The target is the bacterial crossover junction endodeoxyribonuclease RuvC.

Target sequence: MRVLGIDPGLRELGYAILEEGVNLLKANTIYTSSSVGRPERLRIIYQILDEEVELYKPELLCVERVFFHRNAKSAMEIGEVRGVVLLLCAQRGMRVLEISPLELKRALTNWGKASKKDIAEVLRRFFGLSLSTSHEYDAAALALCGFTAIKRNLYLDDRVSQR

Starting nanobody, numbered sequentially along the chain: QVQLQESGGGLVQAGGSLRLSCAASGTIISRNAVGWYRQAPGKERELVAGISSRGGTLYADSVKGRFTISRDNAKNTVYLQMNSLKPEDTAVYYCAVSRSPLYVLLGEADYWGQGTQVTVSS

All structures and binding outcomes here come from computational prediction, and none has been measured.

## Position 110

What happens with D to Y at position 110, where the binder's CDR3 aspartate only grazes the target's K151?

The predicted effect is neutral, so the starting nanobody remains the parent sequence. Y110 finds no lasting partner. Binder V104 and L106 gain contacts with target F126 and K151, but losses elsewhere, including binder E108's salt bridge to target R152, may offset them.

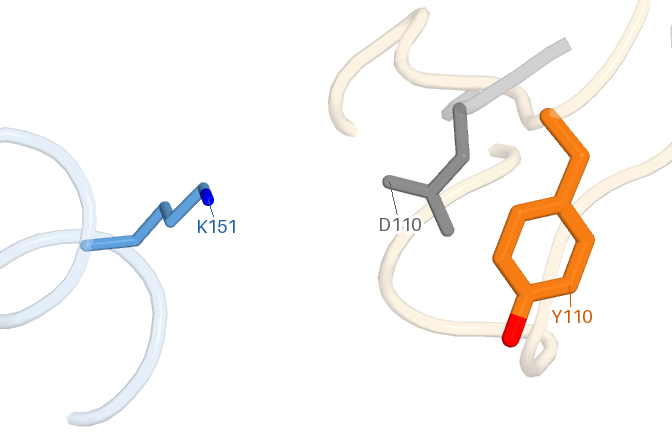
D to Y at position 110 near K151, with the old side chain gray, the new one orange and target residues blue. The close-ups each come from a single predicted structure, whose polar contacts are dashed; only those that persist from model to model count as bonds in the text.

## Position 50

G50 in CDR2 brushes the target's F126. How does G to S at position 50 fare?

By the model, this design is less likely to bind, and it is dropped. It cannot be placed reliably on the target. There may be too little room here for even a small side chain.

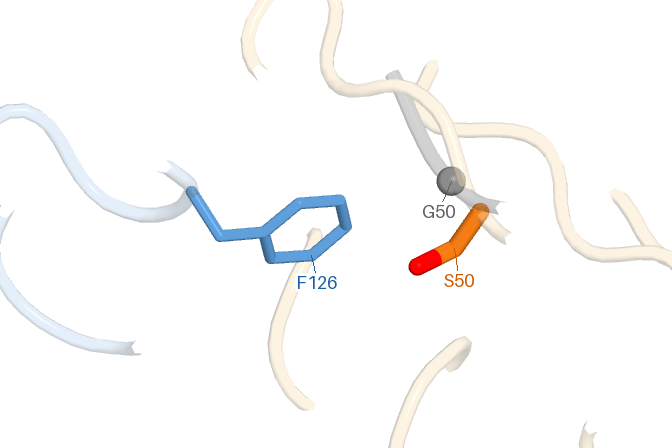
G to S at position 50, beside target F126.

## Position 99

R99 in CDR3 has no stable contact with the target. What does reversing its charge, R to D at position 99, do?

Predicted binding is about the same, and the parent sequence stays. D99 has no partner either, which probably explains the tolerance. Binder L102 picks up target W111, while a few other hydrophobic contacts lapse.

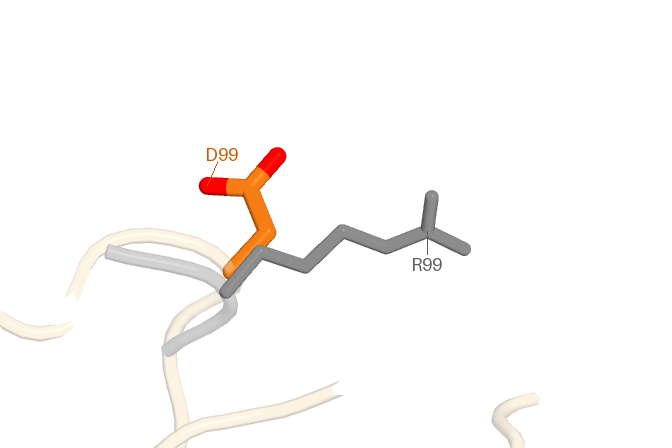
R to D at position 99, with no target residue near enough to draw.

## Position 58

L58 in CDR2 rests against the target's W111, V122 and F126. What follows from L to G at position 58?

The predicted effect is negative, and the leucine stays. No dependable binding arrangement emerges. Glycine has no side chain to cover this hydrophobic patch, and it may also loosen the backbone.

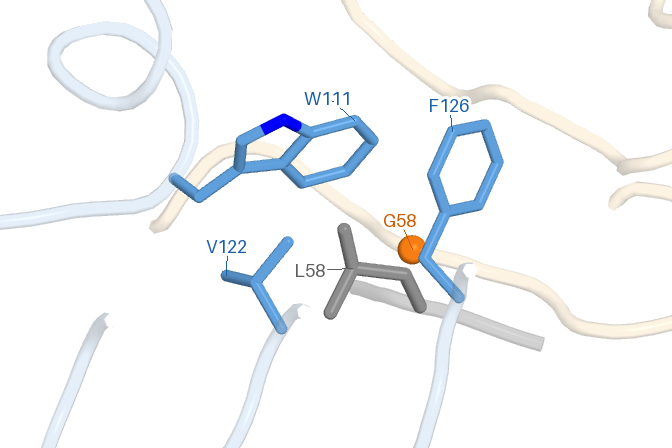
L to G at position 58, with target W111, V122 and F126.

## Positions 52 and 104

S52 in CDR2 lies against the target's F126, which V104 in CDR3 just reaches. What about S to N at position 52 with V to L at position 104?

The design is much less likely to bind, by the model, and is set aside. Its position on the target is uncertain. Two larger side chains may crowd F126, though their effects cannot be separated.

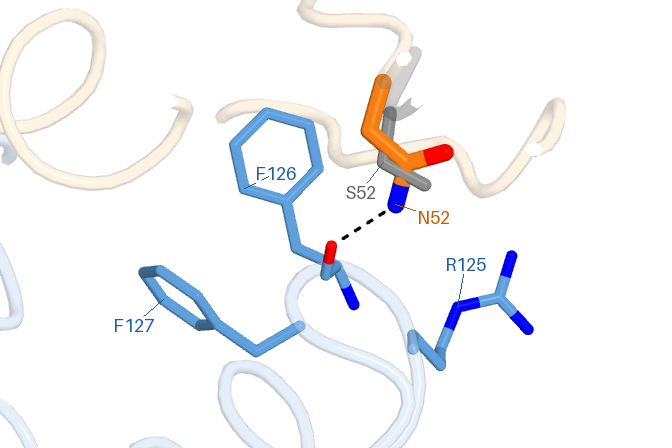
S to N at position 52, with target R125, F126 and F127.

## Positions 29 and 104

I29 in CDR1 makes no regular target contact, and V104 skims the target's F126. How does I to F at position 29 do alongside V to L at position 104?

Here the predicted effect is negative, and neither substitution is kept. Again the model settles on no clear complex. L104 is common to this design and the previous one, which makes it suspect, but it is never tested alone.

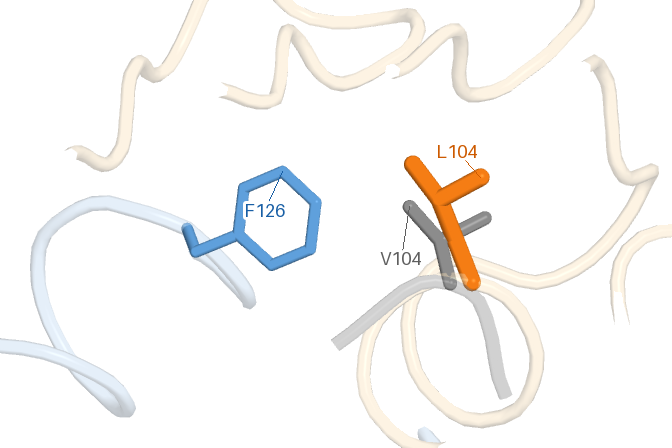
V to L at position 104, next to target F126.

## Positions 59 and 105

Y59 in CDR2 has no steady partner, while L105 in CDR3 sits against the target's L108, W111 and F127. What comes of Y to E at position 59 and L to Y at position 105?

The model finds this design more likely to bind, and it becomes the parent sequence. E59 forms a salt bridge with target R125, and Y105 lies against target V122, F126 and F127, although binder L106 leaves target A107. The charge pair, the broader aromatic surface or both could account for the gain.

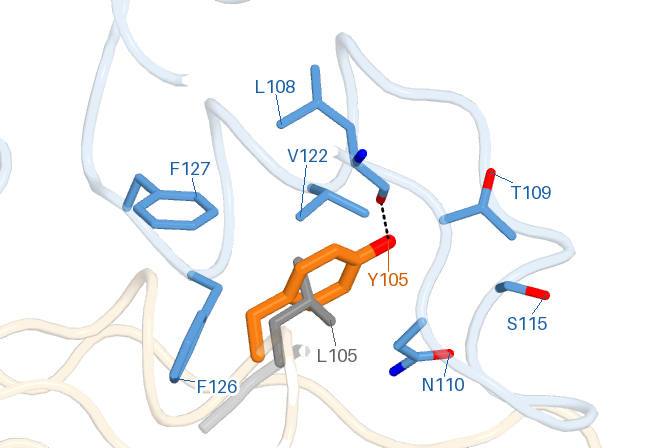
L to Y at position 105, among target residues including L108, V122, F126 and F127.

## Positions 52 and 103

S52 touches the target's F126 and hydrogen-bonds to its backbone, and Y103 in CDR3 leans on the target's K151. What is the effect of S to D at position 52 with Y to I at position 103?

The predicted effect is strongly negative, so both are discarded. No trustworthy placement is found. Aspartate, like asparagine earlier, may be too large for the serine's spot, and isoleucine lacks a flat ring to lay along the lysine. Either could be responsible.

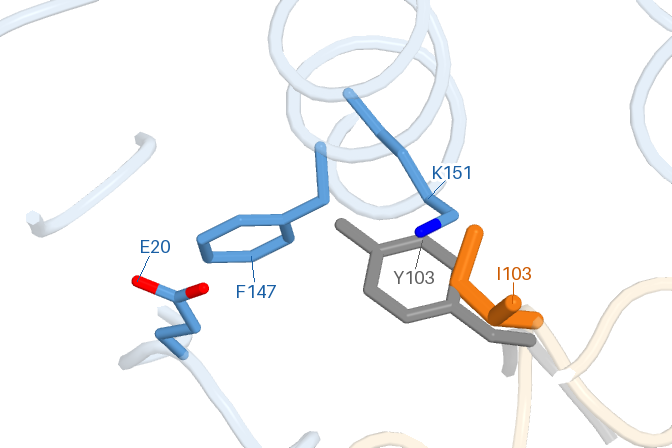
Y to I at position 103, overlaid on the parent sequence's pose, with target E20, F147 and K151.

## Positions 57 and 58

In CDR2, T57 shares a backbone-to-backbone hydrogen bond with the target's R125, and L58 now contacts the target's F126. How do T to F at position 57 and L to Y at position 58 fare?

The predicted effect is positive, and both enter the parent sequence. F57 keeps the backbone bond, which needs no particular side chain, and Y58 reaches target V122 as well as F126. Fuller coverage of this hydrophobic patch is a plausible reason, but the credit belongs to the pair.

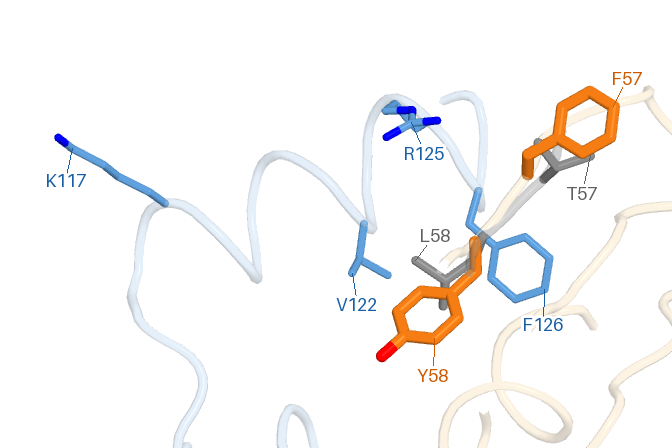
T to F at position 57 and L to Y at position 58, with target K117, V122, R125 and F126.

## Positions 54 and 56

R54 in CDR2 hydrogen-bonds to the backbone of the target's F127, and G56 lightly touches the target's R125 and F126. What about R to G at position 54 with G to Y at position 56?

Binding becomes far less likely, by the model, and the parent sequence stands. Y56 meets target F126 and G128, but G54 holds on to nothing. The lost hydrogen bond may be costly, or the loop may need glycine's flexibility at 56.

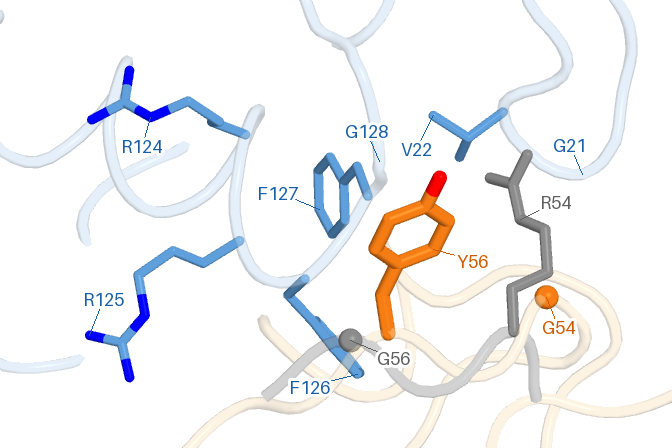
R to G at position 54 and G to Y at position 56, with target residues including R125, F126, F127 and G128.

## Position 101

P101 in CDR3 nestles against the target's V22, F126 and F127. What does P to V at position 101 do?

It makes little predicted difference, and proline is retained. V101 touches the same residues, though binder Y58 loses target V122. A compact nonpolar side chain seems sufficient here.

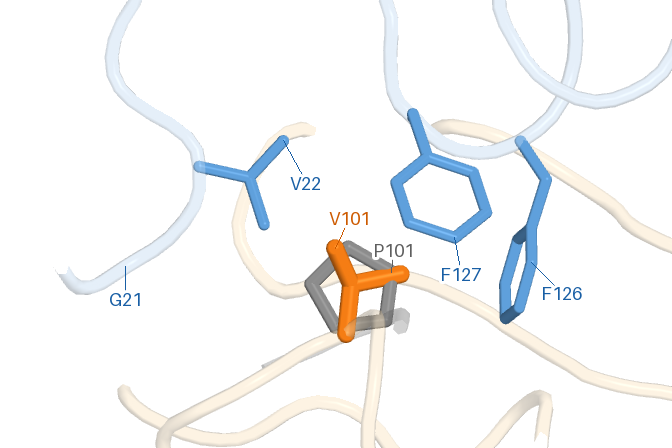
P to V at position 101, with target G21, V22, F126 and F127.

## Positions 56 and 102

G56 grazes the target's R125 and F126, while L102 in CDR3 fits against the target's F127 and L144. What results from G to P at position 56 and L to Y at position 102?

The predicted effect is sharply negative, and the design is dropped. The model cannot position it with confidence. Proline may distort the CDR2 turn, or tyrosine may be too bulky and polar for the leucine's site.

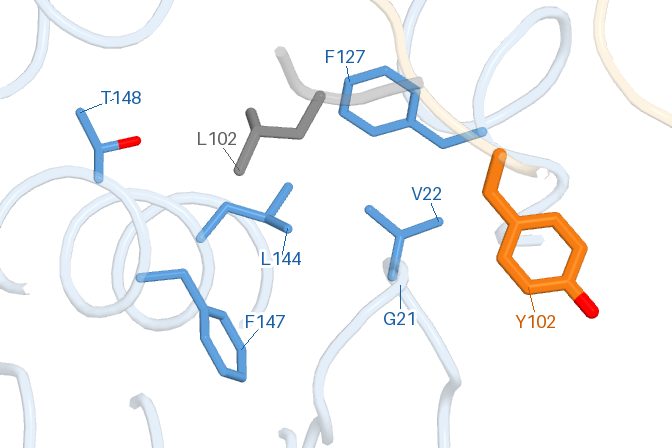
L to Y at position 102, overlaid on the parent sequence's pose, with target residues including F127, L144 and F147.

## Position 100

S100 in CDR3 makes only glancing contact with the target's G21 and V22. How does S to N at position 100 turn out?

This design is more likely to bind, by the model, and takes over as the parent sequence. N100 adds a faint contact with target E20, and binder L102 now meets target F147. Asparagine's own contacts explain little, so it may act by adjusting the loop.

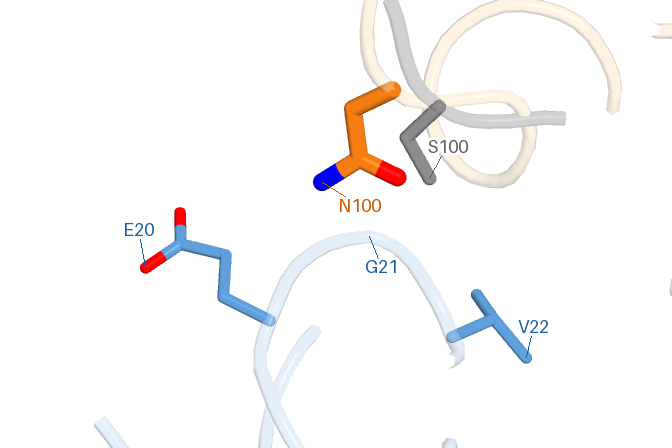
S to N at position 100, near target E20, G21 and V22.

## Positions 57 and 106

F57 holds its backbone bond with the target's R125, and L106 in CDR3 rests on the target's T148. What happens with F to T at position 57 and L to R at position 106?

A large negative effect is predicted, so neither is carried forward. T57 preserves the bond. The binder's R106 touches target A107 but comes close to target R152, and binder Y105 gains target T109 while L102 loses target F147. Repulsion between the arginines is a likely cause, though losing the F57 ring may contribute.

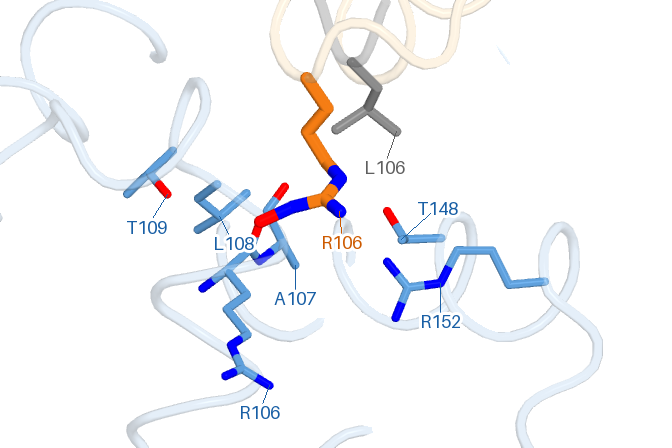
L to R at binder position 106, with target residues including A107, T148 and R152.

## Positions 58 and 100

Y58 covers the target's V122 and F126, and N100 brushes the target's E20, G21 and V22. What if both revert, with Y to L at position 58 and N to S at position 100?

The model rates this design much less likely to bind, and the parent sequence is unchanged. L58 keeps the same partners, S100 no longer reaches E20, and binder L102 loses target F147. Binder S52, Y103 and D110 actually gain polar contacts, so the contacts alone do not explain the size of the drop.

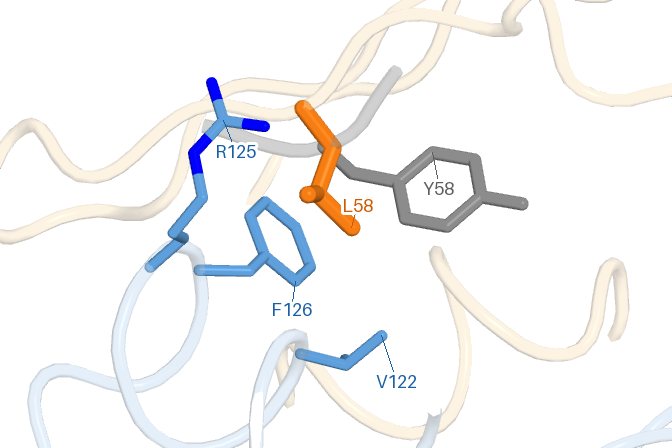
Y to L at position 58, with target V122, R125 and F126.

## Position 108

E108 in CDR3 forms a salt bridge with the target's R152. What does E to K at position 108 do?

The predicted effect is strongly negative, and glutamate stays. K108 makes no stable contact. The substitution removes the salt bridge and puts a positive charge near target K151 and R152, which probably repel it.

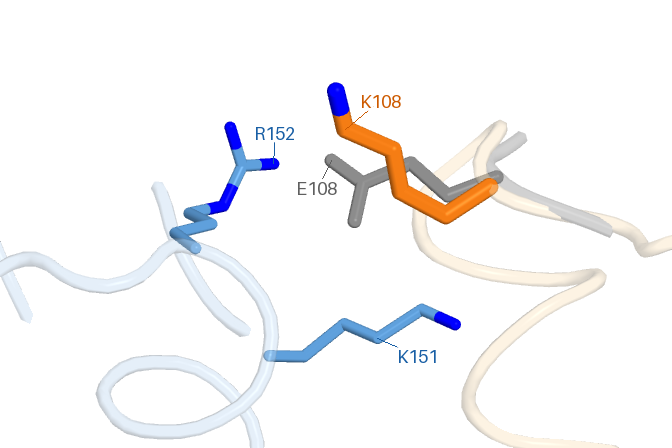
E to K at position 108, with target K151 and R152.

## The best design and what the predictions favor

The best design arises from S to N at position 100, and also carries F57, Y58, E59 and Y105. It is far more likely to bind than the starting nanobody, by the model, and its interface is predicted with confidence.

Its sequence: QVQLQESGGGLVQAGGSLRLSCAASGTIISRNAVGWYRQAPGKERELVAGISSRGGFYEADSVKGRFTISRDNAKNTVYLQMNSLKPEDTAVYYCAVSRNPLYVYLGEADYWGQGTQVTVSS

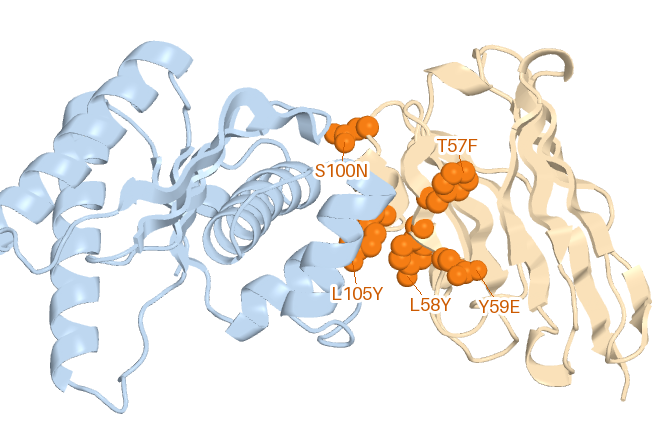
The final complex, with the target pale blue, the binder pale orange and side chains that differ from the start as orange spheres.

The predictions favor covering the target's hydrophobic patch at V122, F126 and F127 from both CDR2 and CDR3. That means tyrosines at binder positions 58 and 105, a compact nonpolar residue at 101, and leucine at 102, which extends to target L144 and F147. Asparagine is preferred at 100, perhaps for loop shape.

Around this core, binder E108 pairs with target R152, Y103 lies along target K151, and L106 rests on target T148. Binder R54 now hydrogen-bonds to target N23, and F57 bonds to the backbone of target R125. Binder E59 is retained, although its salt bridge is not a steady feature of the final model.

The clearest things to avoid are lysine at 108, glycine at 58 and even serine in place of G50. Designs with arginine at 106, or with larger residues at 52, 56, 102 or 104, also lose predicted binding, though each carries a second substitution. Overall, the model favors aromatic rings over the hydrophobic patch, small residues where CDR2 comes close to F126, and an acidic side chain facing the target's R152.